User: Which surface of the target does this binder cover? The target is a helix-turn-helix transcriptional regulator from Cyanobacteriota, possibly just one domain of it, and the binder is a 66-residue minibinder.

Target: MNTQAIQFNGVLLQGVVEGLMDGVLILNAQGELVHSNCYGRLLCAQLAVDKSKSNLVPKEIRRVCQAVLDSCELYPNQPIVIESEIITEPSTSFRIRAVKLTLDSFENPCILVTLENHDQYAESFAIAEVNKYDLTPREADVWLLRRADYSYQEIADELRITLNTVKKHLKNIYAKIKFYQLKQEFLEAN

Starting binder: NSSSRKLRELISYLKFVAKHVKELIRLFIKRVEKNGGKVSIESILNLIKYIAIYLKESIKIYIELQ

Predicted starting complex, target first:
Amino acid sequence: MNTQAIQFNGVLLQGVVEGLMDGVLILNAQGELVHSNCYGRLLCAQLAVDKSKSNLVPKEIRRVCQAVLDSCELYPNQPIVIESEIITEPSTSFRIRAVKLTLDSFENPCILVTLENHDQYAESFAIAEVNKYDLTPREADVWLLRRADYSYQEIADELRITLNTVKKHLKNIYAKIKFYQLKQEFLEAN
Amino acid sequence: NSSSRKLRELISYLKFVAKHVKELIRLFIKRVEKNGGKVSIESILNLIKYIAIYLKESIKIYIELQ
Repeated sequence: MNTQAIQFNGVLLQGVVEGLMDGVLILNAQGELVHSNCYGRLLCAQLAVDKSKSNLVPKEIRRVCQAVLDSCELYPNQPIVIESEIITEPSTSFRIRAVKLTLDSFENPCILVTLENHDQYAESFAIAEVNKYDLTPREADVWLLRRADYSYQEIADELRITLNTVKKHLKNIYAKIKFYQLKQEFLEAN
Repeated sequence: NSSSRKLRELISYLKFVAKHVKELIRLFIKRVEKNGGKVSIESILNLIKYIAIYLKESIKIYIELQ
């Protein structure tokens, strides 16, 4: 297998992981990186403006982690989740969530950090589904809101249609999703 | 009226589902054409199986979203 083929497979796998998983970082109490997944490292590289090797974790993430540590000192027996948001481009934001971990194998507490590309990630994934399932424009509108956890009534209010019309679109959408799945299975079995 | 409207909605949904059944049949026929017109009983039964599964699931979706 040549070097180009290996790099292509790695890029393909990273693309799938970016579509399906959050970036994950684990920091120690000093704010130093202990563990990360591939997507977490890529997001850190994307957010970094400081070229110093001693400072691999962006300032924004370190600030949230310090807030978790400070809060845990004030409220030692409460589960504390600190959230923050970073806007890097006009239509792109990352949600940062940090929570204290106490692991049996670690002597000191760690901080679990997750990084979610909120706007670009959700929109890009939903657009792919619109094309994949051959959704009509109105079905796409309904589906985007449903994927964003809007209730049926909230979708109806947002799109200024009746609840019955929302249900009609969802029936068609779910049938299209099921058809796509069964079609792929049928083609593979033959 | 409400009963007439619900019947029309069901018929519309069944017409929509029928388009997907037609597509499965079209794909099967296309494969038979590529195979020189040769078709096995097993492949016909397999087509019928997937049509039945899709119809069953489509009706389930309709009932669940009433």

Model: It covers a mostly helical stretch at the target's C-terminal end, laying both of its own helices against it. Toward one end lie the target's Tyr152, Leu170, Lys171 and Tyr174; toward the other, Phe179, Leu182 and Phe186 form a hydrophobic patch flanked by charged residues. All structures here are computed, and each mutation's effect is inferred from those models rather than measured. Every candidate is compared with the template, the best design so far.

User: The binder's Glu9, in the first helix, has no steady target contact. Does E9D impair binding?

Model: No, predicted binding is left intact. Asp9 forms a salt bridge with the target's Lys171, and the binder's Arg31 gains a hydrogen bond to the backbone of the target's Leu187. Exposed polar contacts compete with water, which may explain why they add so little. The starting design remains the template.

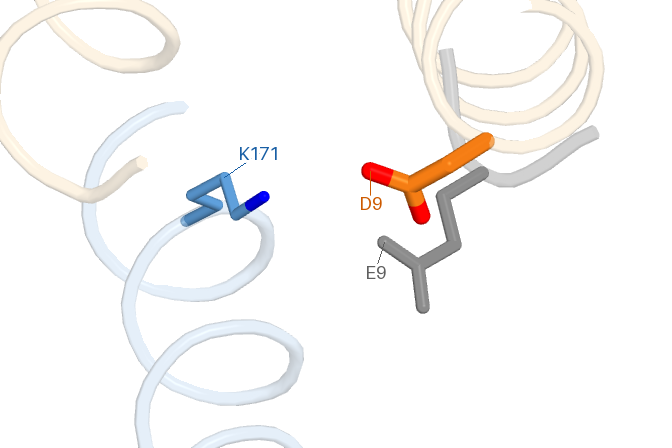
E9D near the target's Lys171, with the old side chain gray, the new one orange and target residues blue. These views use one predicted model apiece and draw its polar contacts as dashes; some don't hold up in repeat predictions, and the text doesn't count them.

User: Tyr54, in the binder's second helix, packs against the target's Phe179 and Leu182. Does Y54A disrupt association?

Model: Yes, association is predicted to suffer, and the model no longer places the binder reliably. Alanine probably leaves a gap where the ring covered the hydrophobic patch. Tyr54 stays.

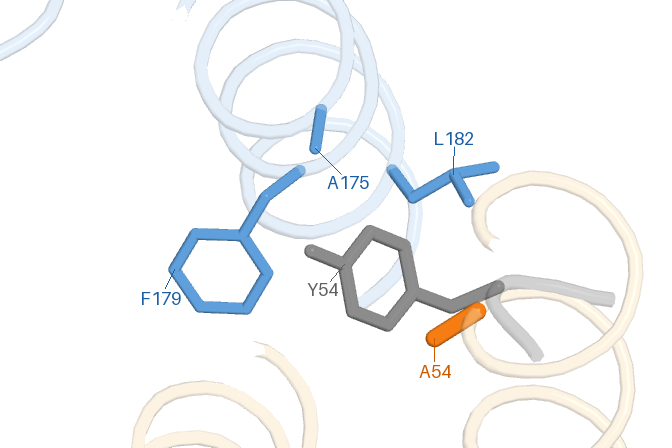
Y54A overlaid on the template's pose, with the target's Ala175, Phe179 and Leu182.

User: Tyr13, in the binder's first helix, rests on the target's Lys171. Estimate whether Y13N improves, impairs or maintains binding.

Model: It likely impairs binding severely, and no dependable pose emerges. An aromatic ring can lie along the carbon chain of a lysine, whereas the short, polar asparagine presumably cannot replace that surface. The mutation is dropped.

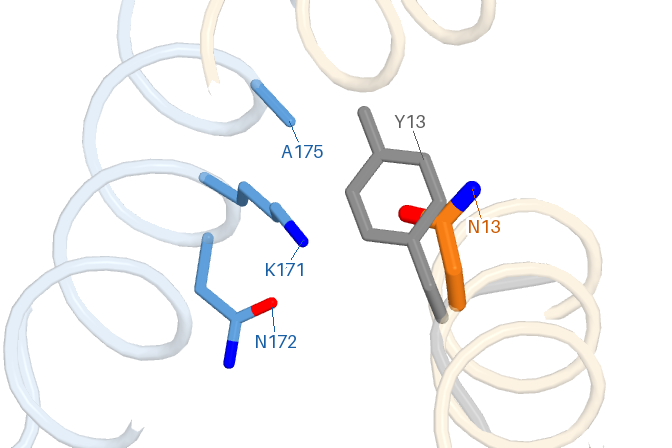
Y13N overlaid on the template's pose, with the target's Lys171, Asn172 and Ala175.

User: The binder's Leu27 touches the target's Lys183, Arg31 touches Asn190, and Ile61 touches Lys171 and Tyr174. Do L27G, R31H and I61E together impair binding?

Model: Yes, predicted binding is greatly impaired, and the new contacts are uncertain. Glycine removes a side chain and can loosen a helix, histidine shortens the reach, and glutamate puts charge where a hydrophobic group sat. Any of these could contribute, and none is kept.

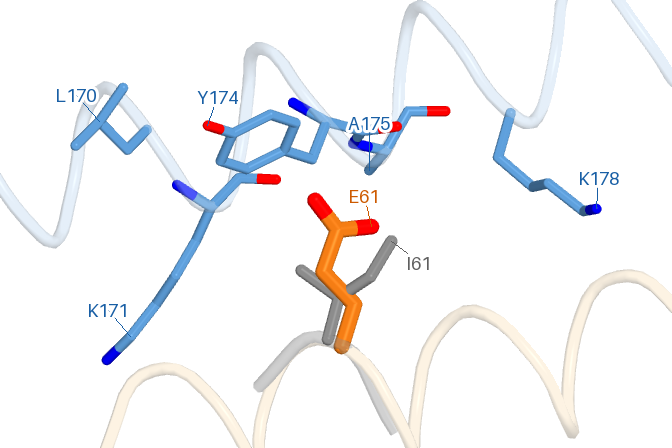
I61E overlaid on the template's pose, with target residues including Lys171, Tyr174 and Lys178.

User: The binder's Phe28 meets the target's Phe186, Tyr50 lies across Leu182, Glu185 and Phe186, and Glu57 lies against Lys178. Do F28I, Y50I and E57Q disrupt association?

Model: Yes, the prediction is much worse, with no trustworthy placement. Losing aromatic rings around the target's Phe186 is a plausible cause, as is losing the negative charge beside its Lys178, but their effects cannot be separated. The template is unchanged.

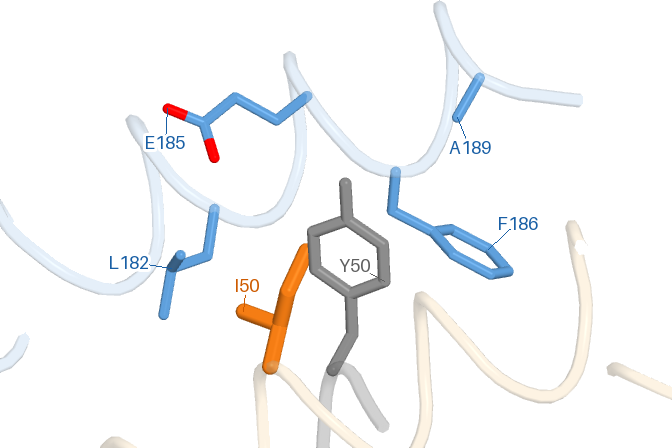
Y50I overlaid on the template's pose, with the target's Leu182, Glu185, Phe186 and Ala189.

User: Back to the binder's Tyr54, on the target's Phe179 and Leu182. What is the estimate for Y54R?

Model: It likely impairs binding heavily, even more than alanine does, and leaves the pose unresolved. Both substitutions remove the ring, and arginine also brings a charge to a hydrophobic patch, so length alone seems no substitute for aromatic packing. Tyrosine is retained.

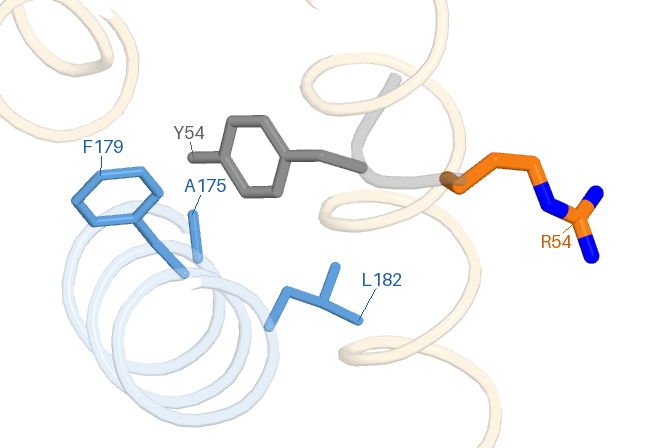
Y54R overlaid on the template's pose, with the target's Ala175, Phe179 and Leu182.

User: Does F28R, in the binder's first helix, impair binding? The phenylalanine sits against the target's Phe186.

Model: Yes, predicted binding falls sharply, and the model cannot settle on an arrangement. With only this position changed, the result suggests that Phe28 matters in its own right, probably through nonpolar contact between the rings. It stays in the template.

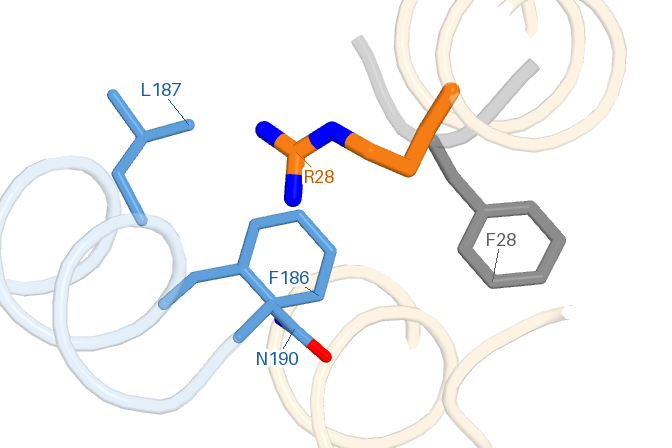
F28R overlaid on the template's pose, with the target's Phe186, Leu187 and Asn190.

User: Leu65, at the end of the binder's second helix, nestles among the target's Tyr152, Leu170, Lys171 and Tyr174. Does L65A disrupt association?

Model: Yes, modelled association is badly disrupted, with no reliable pose. Leucine appears to anchor this end of the interface by filling a largely hydrophobic recess that alanine is too small to occupy. The candidate is set aside.

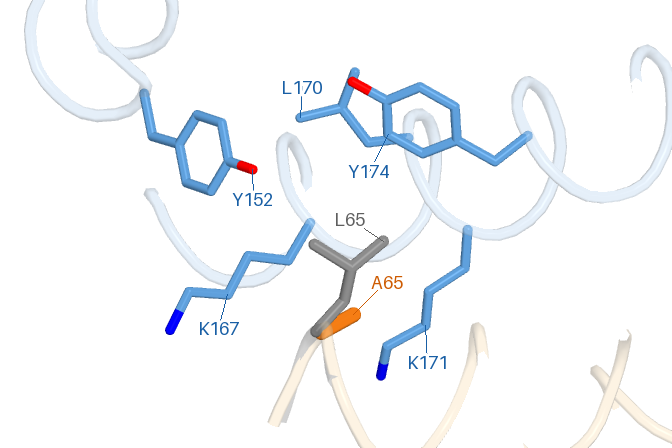
L65A overlaid on the template's pose, with target residues including Tyr152, Leu170, Lys171 and Tyr174.

User: Arg5, early in the binder's first helix, only grazes the target's Asn164. Estimate the effect of R5A.

Model: It likely maintains binding. Ala5 has no steady contact, while the binder's Glu9 gains a salt bridge with the target's Lys171 and Arg31 hydrogen-bonds to the target's backbone at Leu187. The arginine at position 5 seems dispensable, but with no clear gain the template stands.

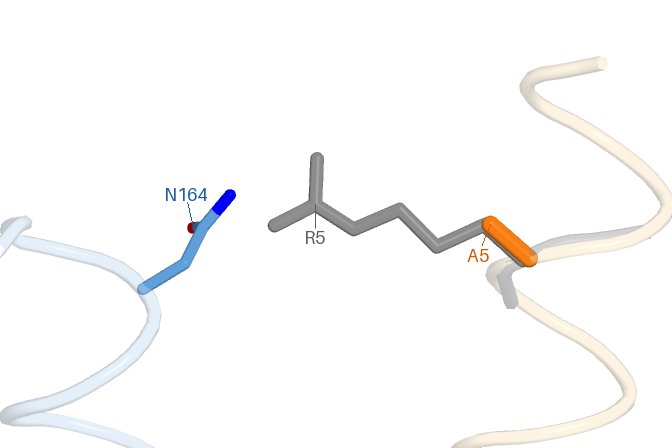
R5A beside the target's Asn164.

User: Val39, in the loop joining the binder's helices, makes no lasting target contact. Does V39T impair binding?

Model: No, binding is predicted to stay about the same. Thr39 also stays clear of the target, and its similar shape probably suits the loop equally well. The template keeps valine.

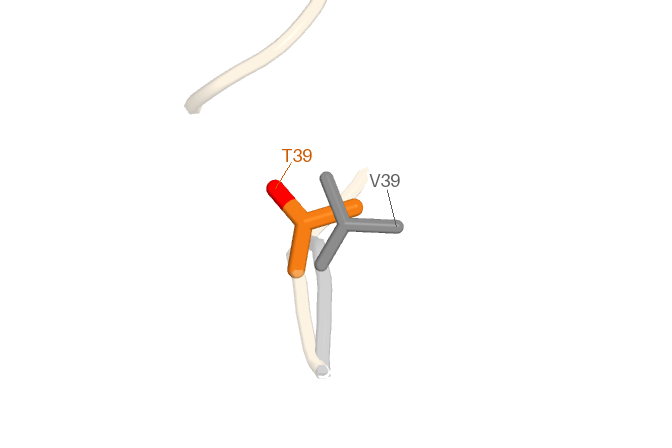
V39T with the old binder overlaid on the new pose and no target residue close enough to draw.

User: Leu24, in the binder's first helix, contacts the target's Phe179 and Phe186. Does L24F disrupt association?

Model: No, association is predicted to improve. Phe24 keeps those contacts and also reaches the target's Leu182 and Lys183. The larger, flat side chain probably fills the space between the target's phenylalanines more completely. This candidate becomes the template.

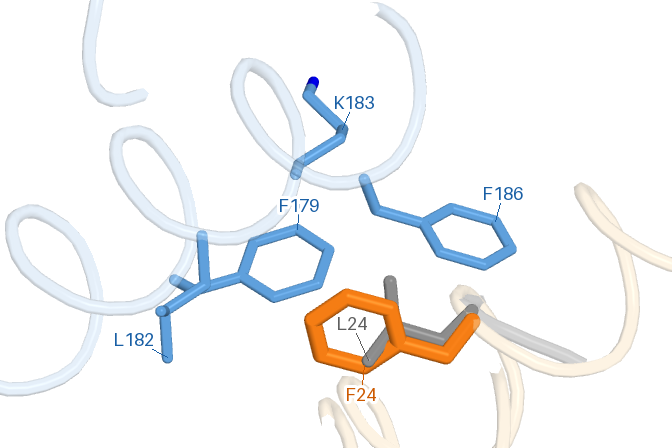
L24F among the target's Phe179, Leu182, Lys183 and Phe186.

User: Tyr62, in the binder's second helix, leans on the target's Lys171. Would Y62F improve, impair or maintain binding?

Model: It likely maintains binding. Phe62 leans on the same lysine, and the binder's Tyr54 adds contact with the target's Lys178. The hydroxyl at position 62 apparently contributes little. The template remains the L24F design.

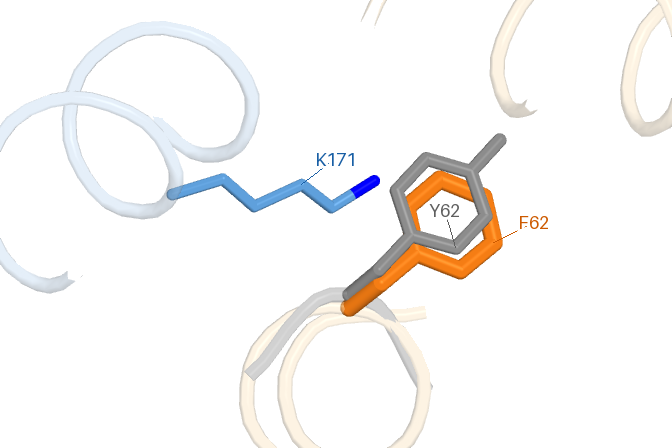
Y62F against the target's Lys171.

User: In this template, the binder's Phe28 contacts the target's Phe186, and Tyr50 covers Leu182, Glu185 and Phe186. The binder's Arg31 touches the target's Asn190 and hydrogen-bonds to its backbone at Leu187. Do F28M, R31F and Y50W impair binding?

Model: Yes, the predicted loss is large, and the binder's position becomes uncertain. Methionine lacks the ring, phenylalanine cannot make arginine's hydrogen bond, and tryptophan may crowd the site. The cause is not isolated, but hydrophobic side chains alone seem insufficient here. None is adopted.

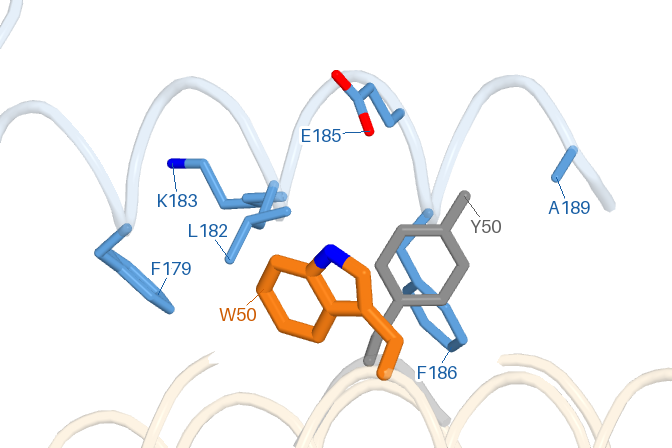
Y50W overlaid on the template's pose, with target residues including Leu182, Glu185 and Phe186.

User: The binder's Arg31 and Tyr50 have those same contacts, and its terminal Gln66 brushes the target's Lys167 and Lys171. Do R31Q, Y50I and Q66H disrupt association?

Model: Yes, predicted association weakens. Gln31 packs against the target's Phe186 and Asn190 and hydrogen-bonds to the latter, while His66 still only brushes the lysines. Ile50 retains just the target's Leu182. The binder's Phe24 and Leu47 also lose the target's Phe186, although Leu27 gains it. Poorer packing around that ring may be responsible, but no single mutation can be blamed. The template holds.

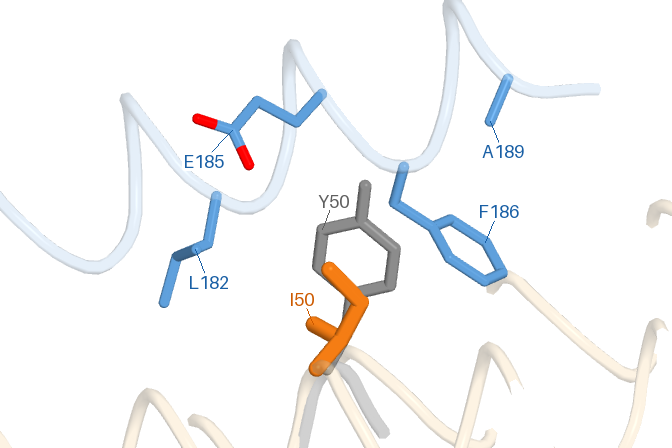
Y50I with the target's Leu182, Glu185, Phe186 and Ala189.

User: With Phe24 in place, the binder's Glu9 still has no steady partner. What is the estimate for E9D on this template?

Model: It likely maintains binding. Asp9 again forms a salt bridge with the target's Lys171, and again that exposed pairing seems to bring little net benefit. The template keeps Glu9.

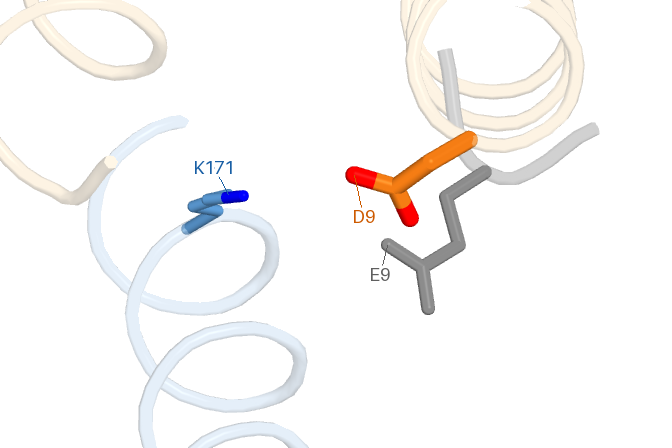
E9D on the L24F template, near the target's Lys171.

User: Phe16, in the binder's first helix, lies against the target's Asn172 and Lys176. Does F16L impair binding?

Model: No, it improves predicted binding. Leu16 keeps the same partners, while the binder's Glu9 now touches the target's Lys168 and Leu27 reaches the target's Leu187. The smaller side chain may let the helix settle more closely, though its own contacts do not explain the gain. The template now carries L24F and F16L.

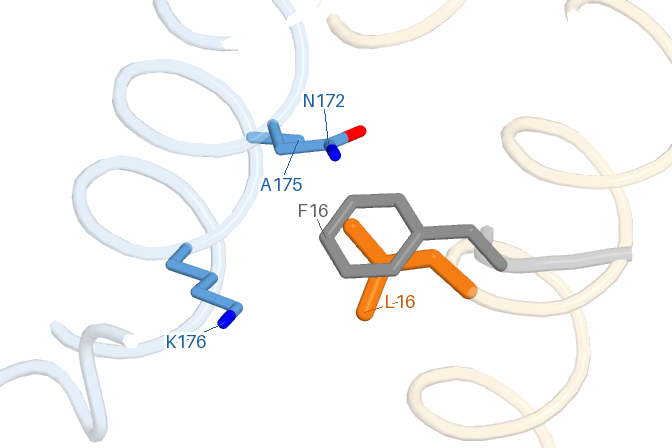
F16L with the target's Asn172, Ala175 and Lys176.

User: Ile53, in the binder's second helix, packs against the target's Leu182. Does I53L disrupt association?

Model: No, modelled association is essentially unaffected. Leu53 makes only glancing contact with that leucine, which suggests that close packing from this position is not critical. The template keeps isoleucine.

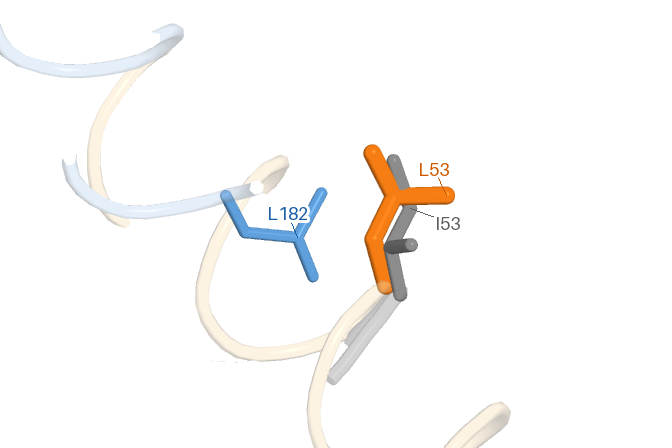
I53L beside the target's Leu182.

User: The binder's Glu9 now touches the target's Lys168, Lys22 has no steady contact, and Asn46, in the second helix, skims the target's Phe186 and Ala189. Estimate the combined effect of E9D, K22E and N46T.

Model: They likely improve binding by a large margin. Asp9 forms a salt bridge with the target's Lys168, Thr46 packs against its Phe186, and Glu22 has no steady contact. Threonine's methyl group may suit the aromatic ring, and K22E makes the binder less positive near a lysine-rich surface. E9D alone was neutral on earlier templates, where it paired with a different lysine, so the credit cannot be assigned. All three mutations enter the template.

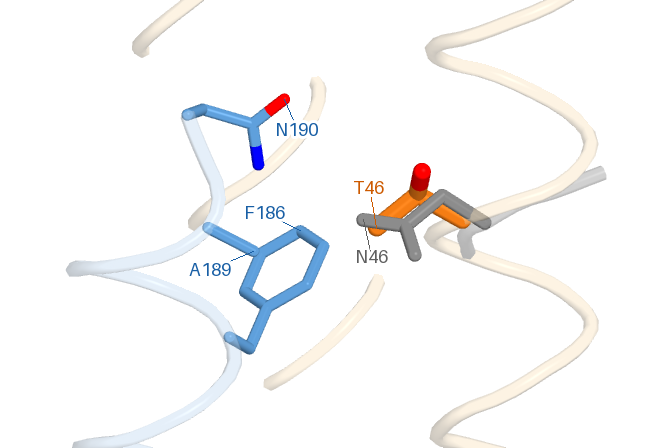
N46T with the target's Phe186, Ala189 and Asn190.

User: Which design comes out best, and what does this target want from a binder?

Model: The best carries E9D, F16L, K22E, L24F and N46T. It has a confidently modelled interface and is predicted to bind far better than the starting design.

Final binder: NSSSRKLRDLISYLKLVAKHVEEFIRLFIKRVEKNGGKVSIESILTLIKYIAIYLKESIKIYIELQ

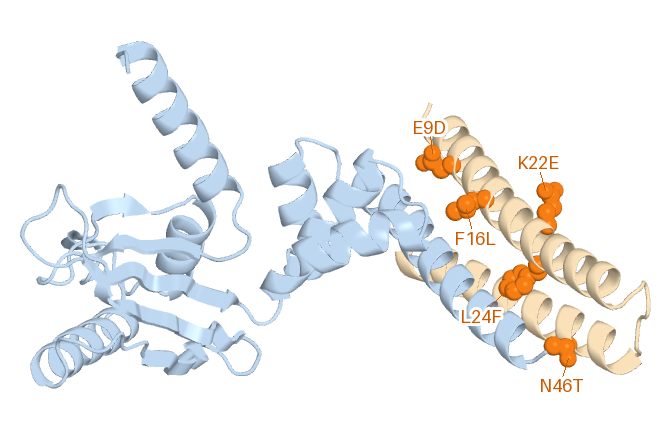
The final complex, with the target pale blue, the binder pale orange and the side chains that differ from the start as orange spheres.

The predictions favor well-fitted aromatic packing over the target's Phe179, Leu182 and Phe186, supplied by the binder's Phe24, Phe28 and Tyr54. Tyr50 and Thr46 join that cluster, though their roles are never tested alone. At the other end, they favor a ring at binder position 13 against the target's Lys171, and leucine at 65 in the recess beside the target's Tyr152, Leu170 and Tyr174. Size should match the site: phenylalanine is preferred to leucine at binder position 24, and the reverse holds at 16.

Binder positions 5, 39, 53 and 62 tolerate the substitutions tried. Added negative charge near the target's lysines is compatible with better predicted binding, but a new salt bridge alone shows no clear benefit. Above all, the predictions argue against shrinking the binder's side chains at 13, 54 and 65, or replacing its rings at 28 and 54 with a positive charge.